Tuning a minibinder against an Oscillospiraceae protein

The target was a large polyvalent protein-associated domain-containing protein from an Oscillospiraceae bacterium: MTFPKILDGARVLYYTQQDYYGTVRYTTGEIAEYIRYLVICKYEKDAQYYLFGCNAEYEVVSDFPSVSVEQCMLIAENSYERDVSWIAMN

The starting design was an 87-residue minibinder: QKYFKFLLRAYFYALRRGAEPSPRFEALRAAGKSPKFAYVDGGKNPEIAKLQAAVFEIIFKILKISEELAKKIYDKSQKIFSKLLTQ

Co-folded model of the target and the binder:
């Protein structure tokens, strides 16, 4: 499978296989999106890393900035009950 | 037919690149409506995610007054939420 190398202008460092990791909900409780991928990205000229949630169409629907790849992975572990297996982008 | 979704990251990233703000943000302003804010429900710590969404609603109101202040508060809040989610 070929995962996109760039998402929302950011270089993809790590991604997951497609699964049902969770949802993005509006504050009303309504489901806005299904999170089908987790991705760790880096913008040029931004010191932070970003943990993205993506839908099945590779659209970014959530984010969490962090100081490192390792911290992004920990945020994912503490946010999702589903097992998260990271694949390094070549 | 989905509700408009506003992600503050996408907004501030566009501004850093010198790009126009989201067309959907501008459409909401023209209609006099606030965007619907959202949080991640992955099954763990949804209360922290809900709090972050509430803070983002406040930042959106501040953004209408001062982009500089809104960005400062956004940056500080993100550090706090990252710390809460890595404990």

The binder's strand paired with the target's edge strand around Thr23 and Arg25. Its first helix lay across a sheet bearing target Tyr43 and Asp63, and its last helix met target Phe64 and Ile75. All structures and binding effects here are model predictions, and experiments might show otherwise.

Swaps were made in the binder, and the partners named are the target's. Each variant was compared with the reference, the best design up to that point, initially the starting one.

1. K2D+Y39L. Lys2 had no steady partner, while Tyr39 made a backbone hydrogen bond to target Arg25 and packed against Arg25, Tyr26 and Thr27. Predicted binding was weaker. Asp2 touched nothing consistently, and Leu39 kept only the backbone bond. Losing the ring's broad packing surface was a plausible cause, though the swaps were not separated.

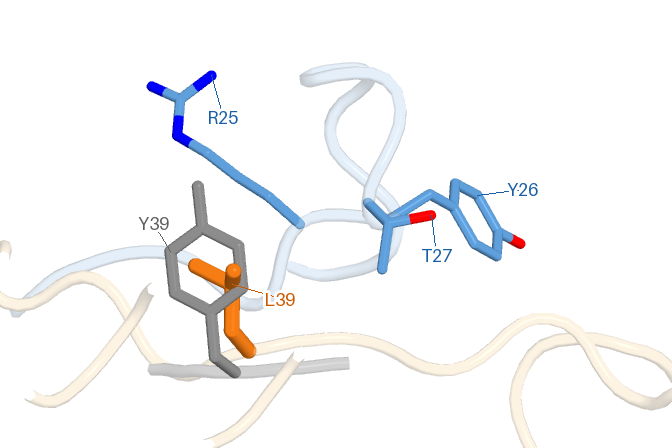
Y39L beside target Arg25, Tyr26 and Thr27, with the old side chain gray, the new one orange and target residues blue. In every panel, a dashed line is a polar contact in that particular model; the text follows the consensus of the predictions, so the two can differ.

2. Y39R+L85H. Besides Tyr39, this replaced Leu85, which rested on target Phe64 and Ile75 and hydrogen-bonded through its backbone to Asn78. Predicted binding was far weaker, and no reliable pose emerged. A positive charge beside target Arg25 or a polar ring on a greasy patch could each have been responsible.

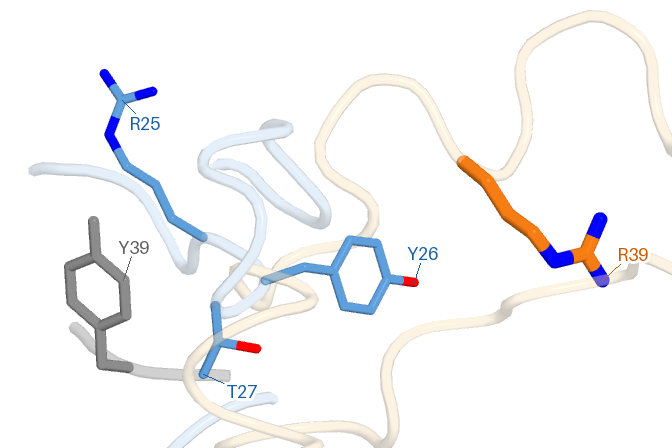
Y39R near target Arg25, Tyr26 and Thr27, overlaid on the reference pose.

3. F37R+K44R. Phe37 only grazed target residues 25–27. Lys44 lay along Asn78 through Glu81, hydrogen-bonding to the backbones of Glu77 and Ser79. The pair was predicted to destabilize the complex greatly. The binder shifted: Arg37 made a backbone bond with Thr27, and Arg44 bonded to the Glu77 and Tyr80 backbones but lost Glu81 and the Ser79 bond. Preserving the charge at 44 may not have preserved the fit.

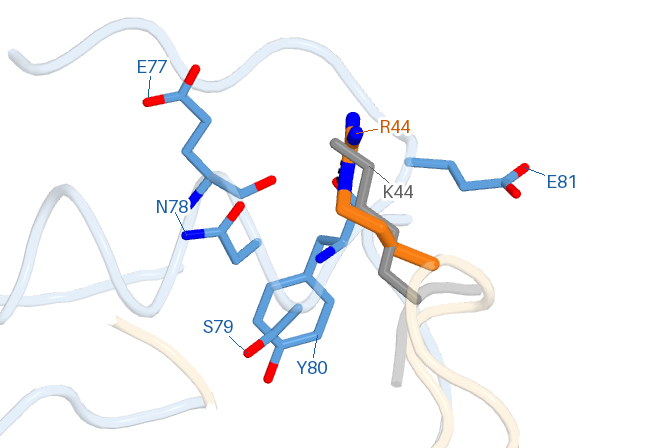
K44R with target Glu77 through Glu81.

4. Y39E+K44M. These swaps removed the ring lying on target residues 25–27 and the amine at the end of the target's helix. Predicted binding fell sharply, leaving the binder's placement uncertain. Methionine resembles lysine in shape but cannot donate a side-chain hydrogen bond to Glu77, which may have compounded the loss of the ring.

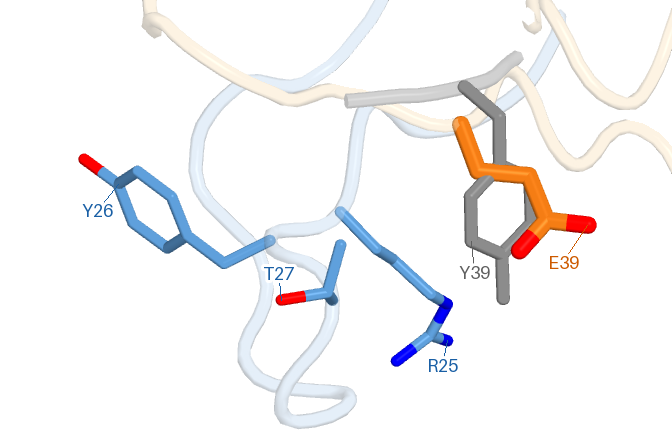
Y39E near target Arg25, Tyr26 and Thr27.

5. Y3R+A38Q. Tyr3 brushed target Tyr26, and Ala38 packed against it. Predicted binding was essentially unchanged, so the reference stayed. Arg3 skimmed Ala32 and Glu33, while Gln38 spread over Val24, Arg25 and Tyr26. There seemed to be room for glutamine, but the added contact brought no net gain.

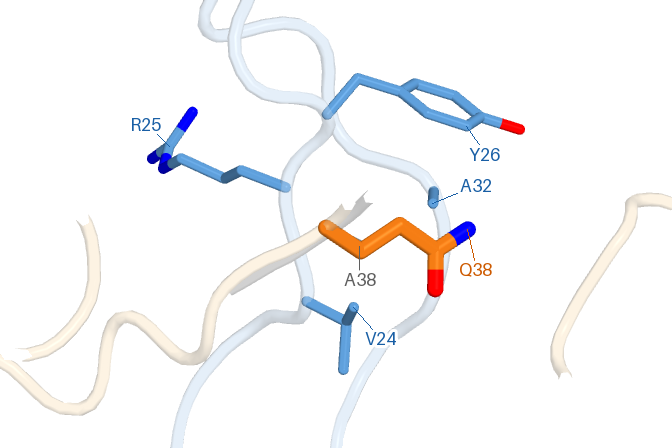
A38Q with target Val24, Arg25, Tyr26 and Ala32.

6. G42F. Gly42, in the loop after the strand, shared a backbone hydrogen bond with target Glu81. The swap reduced predicted binding. Phe42 packed on Phe64 and Ser79, but the Glu81 bond vanished and binder Val40 lost target Ile35. The loop probably needed glycine's small size or backbone freedom more than extra packing.

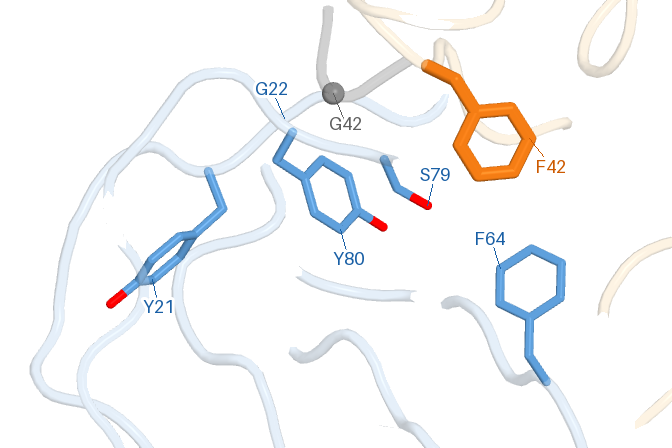
G42F among target Tyr21, Phe64, Ser79 and Tyr80.

7. D41I+T86N. Asp41 paired with the backbone of target Thr23 and formed a salt bridge with Arg25; Thr86 sat against Gln71, Leu74 and Ile75. Predicted binding was much weaker, with no trustworthy pose. Isoleucine cannot form that salt bridge, and asparagine may have suited the largely nonpolar helix face poorly.

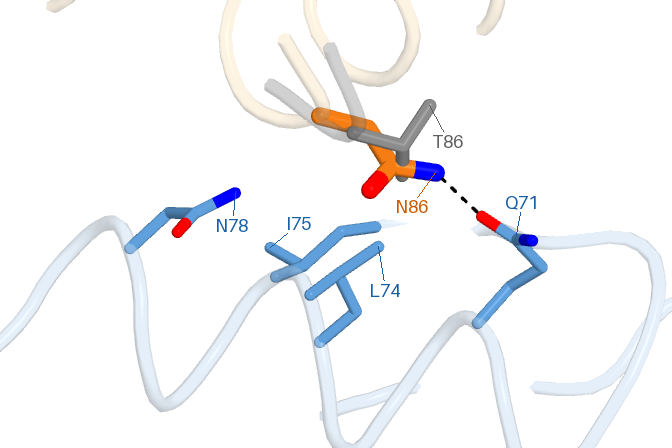
T86N near target Gln71, Leu74, Ile75 and Asn78.

8. A38L+K44H. Ala38 lay on target Tyr26, and Lys44 stretched along residues 77–81. Together the swaps were predicted to destabilize the complex severely, and the binder found no well-defined position. Since position 38 had accommodated glutamine, the short, mostly neutral histidine was the likelier culprit, although branched leucine could not be excluded.

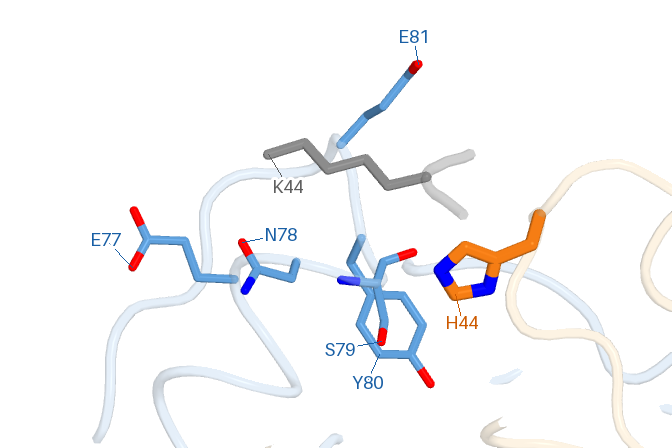
K44H near target Glu77 through Glu81, overlaid on the reference pose.

9. K5N+K44F. Lys5 formed a salt bridge with target Glu33, and Lys44 donated a hydrogen bond to the Glu77 backbone. Predicted binding dropped steeply, without a dependable pose to inspect. Both positive charges were gone, and a phenyl ring presumably offered little to the exposed carbonyls at a helix end.

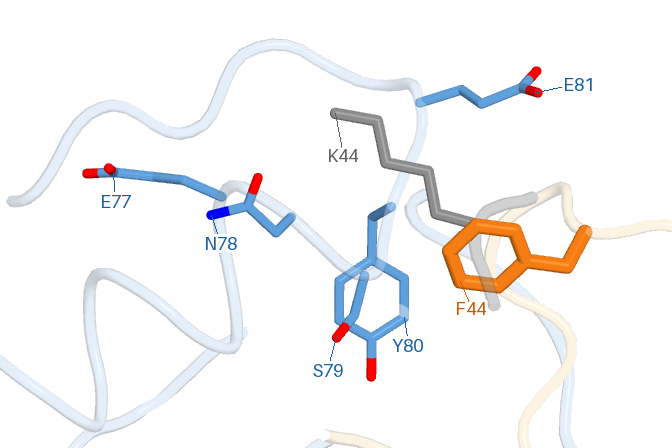
K44F near target Glu77 through Glu81.

10. V40Q+G42S. Val40 nestled against target Ile35, Phe64 and Tyr80, near Gly42's bond to Glu81. Predicted binding was greatly reduced. Gln40 kept that packing and hydrogen-bonded to Ser62 and Tyr80. Ser42 bonded to the Ser79 backbone, but the Glu81 bond and binder Lys44's backbone bond to Ser79 were lost. The new bonds apparently could not pay for disturbing the loop and putting an amide in a hydrophobic pocket.

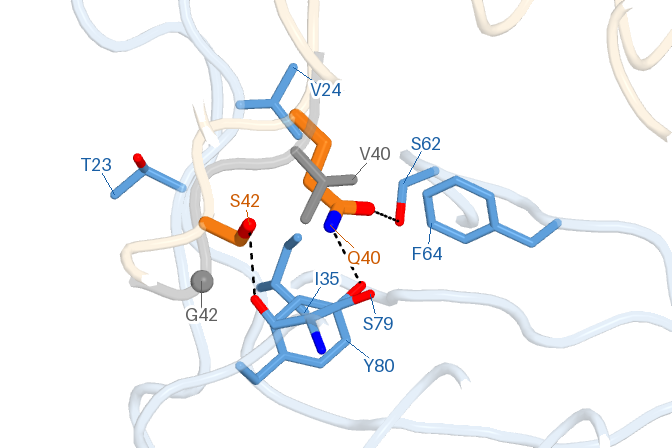
V40Q+G42S among target Ile35, Ser62, Phe64, Ser79 and Tyr80.

11. G42Y+Q52F. Gly42 held target Glu81 by its backbone, and Gln52 leaned on Phe64. The result was far weaker predicted binding. Phe52 still met Phe64, while Tyr42 packed on Ser79 and Tyr80 without the Glu81 bond. This echoed G42F, though Q52F may have added to the cost.

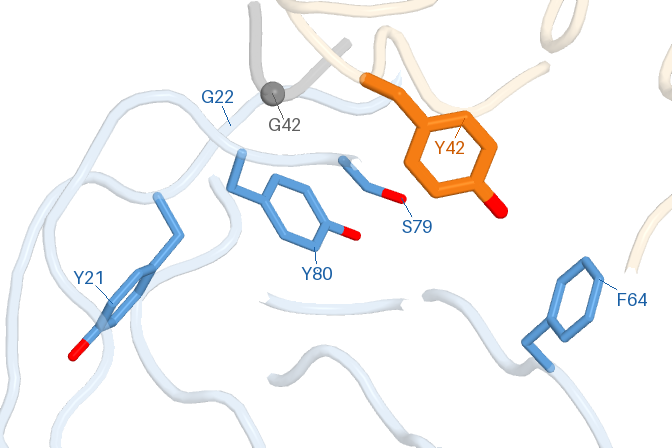
G42Y among target Tyr21, Phe64, Ser79 and Tyr80.

12. F4T. Phe4 made only glancing contact with target Tyr26. Predicted binding stayed about the same, and the swap was not kept. Thr4 had no steady partner, suggesting that the ring had contributed little.

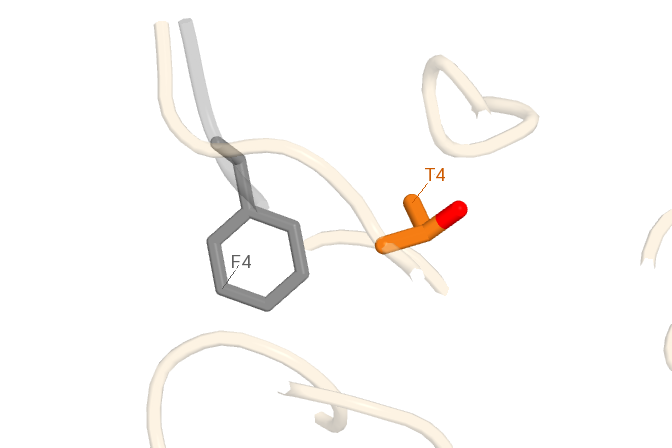
F4T with the reference binder overlaid on the variant's pose, and no target residue close enough to draw.

13. Y13R. Tyr13, on the first helix, packed against target Tyr43. Predicted binding improved, and this variant became the reference. Arg13 formed salt bridges with Asp8 and Asp63, hydrogen-bonded to Tyr43 and packed on Tyr43, Tyr50 and Phe52. Binder Arg9 gave up its Asp8 bridge and Tyr43 bond but gained a bond to the Asp63 backbone. Arginine likely suited this patch because it could both lie against the rings and reach the acids.

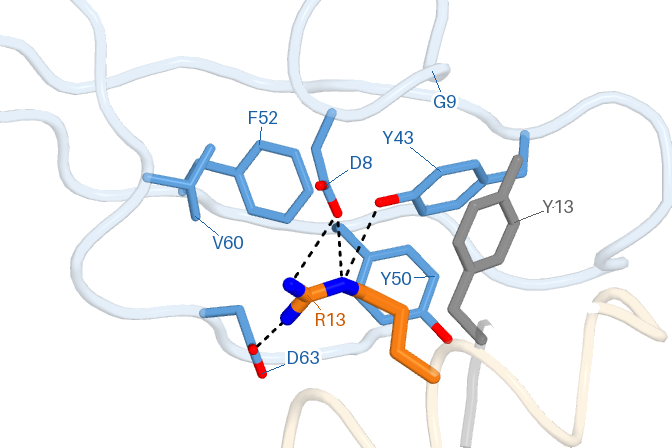
Y13R among target Asp8, Tyr43, Tyr50, Phe52 and Asp63.

14. F37D+Y39V. In the new reference, Phe37 made a backbone bond with target Thr27, while Tyr39 bonded to Arg25 and packed on Arg25 and Thr27. Predicted binding weakened drastically. Both replacements merely grazed the target, and both backbone bonds were gone. The strand pairing appeared to have loosened, despite valine's usual liking for strands.

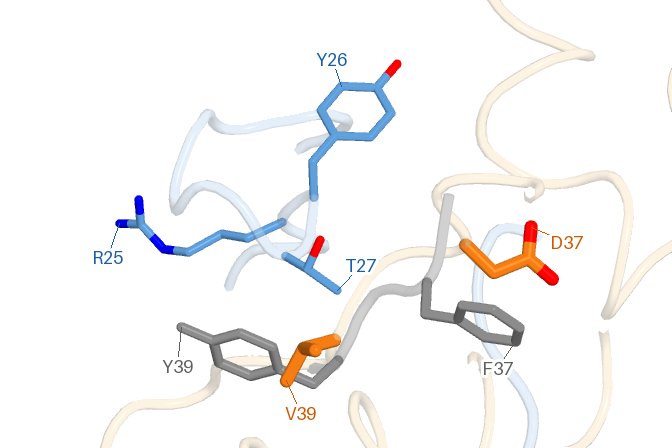
F37D+Y39V beside target Arg25, Tyr26 and Thr27.

15. F4S+Y39R. Phe4 now had no steady partner, whereas Tyr39 lay on target Arg25 and Thr27. The swaps were predicted to destabilize the complex heavily, and no convincing pose was found. The earlier tolerance of F4T pointed toward Arg39, which removed the ring and may have repelled target Arg25.

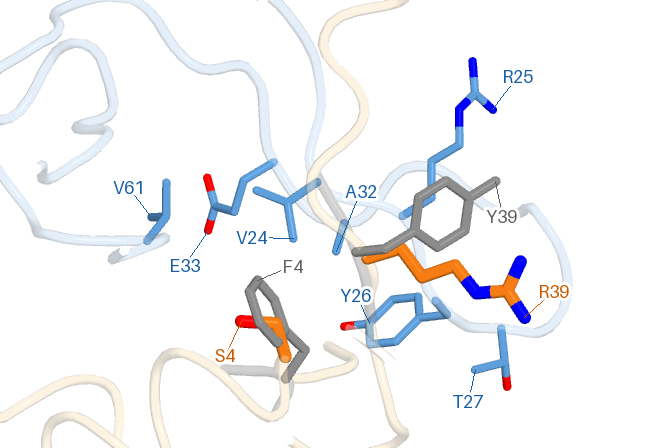
F4S+Y39R with target Val24 through Thr27, Ala32, Glu33 and Val61.

16. K2F. Lys2, near the binder's N-terminus, had no consistent contact with the target. Predicted binding was reduced. Phe2 just brushed Tyr26 and Ala32, and the contacts did not explain the loss.

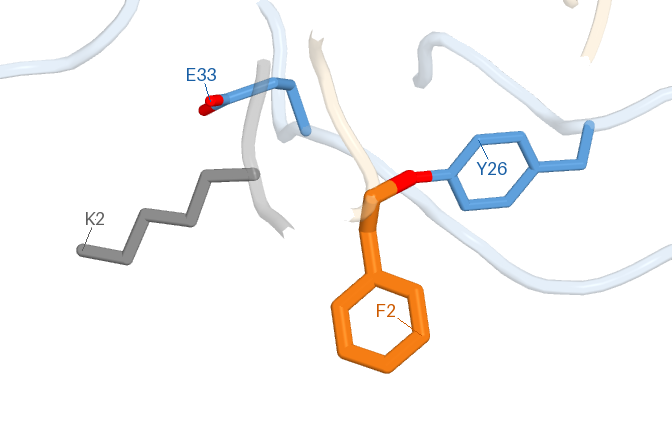
K2F near target Tyr26 and Glu33.

17. K5F+F6R. In this reference Lys5 had no steady partner, and Phe6 packed on target Val60 and Val61. Predicted binding was much stronger, and both swaps were kept. Phe5 settled on Val24, Tyr26 and Ala32, while Arg6 formed salt bridges with Glu33 and Glu59 and packed on Glu59 and Val61. The ring and positive charge had effectively traded places, probably giving each a better-matched surface, though their separate contributions were unknown.

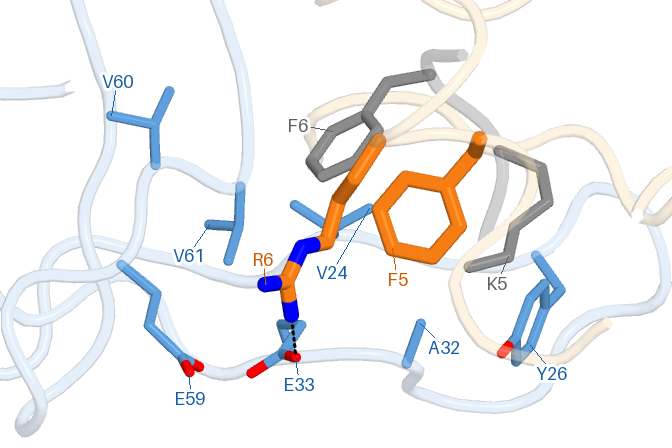
K5F+F6R among target Val24, Tyr26, Ala32, Glu33, Glu59 and Val61.

The best design carried K5F+F6R+Y13R, with a confidently modelled interface and far stronger predicted binding than the start: QKYFFRLLRAYFRALRRGAEPSPRFEALRAAGKSPKFAYVDGGKNPEIAKLQAAVFEIIFKILKISEELAKKIYDKSQKIFSKLLTQ

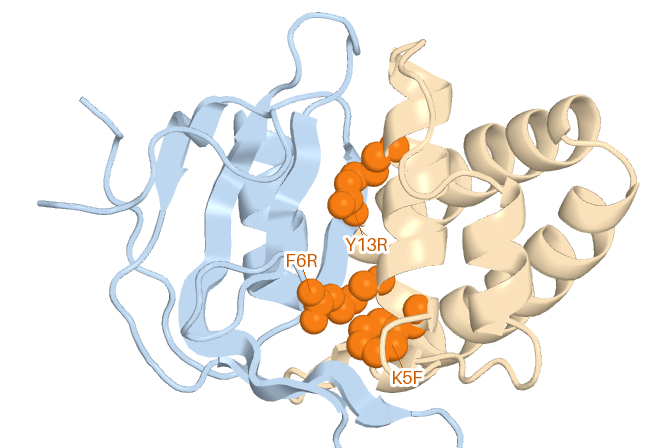
The final complex, with the target pale blue, the binder pale orange and the changed side chains as orange spheres.

On the binder's first helix, the predictions favored an aromatic ring at 5 against target Val24 and Tyr26, together with arginine at 6 between Glu33 and Glu59. They also favored arginine at 13, where target Asp8 and Asp63 border aromatic residues. Binder Arg9 and Arg16 completed this basic face, pairing with target Asp63 and Asp46.

Elsewhere, the predictions favored keeping what was there: Tyr39 and Asp41 along target Arg25, hydrophobic Val40 against Ile35 and Tyr80, glycine at 42, and Lys44 at the end of the target's helix. Leu85 and Thr86 supplied packing around target Ile75. Apart from Gly42, these residues were changed only in pairs of swaps, so their individual importance was less certain. The changes to avoid appeared to be those that removed the ring at 39, crowded position 42, replaced Lys44 or put polar groups on hydrophobic patches, especially when new side-chain contacts came at the expense of backbone hydrogen bonds.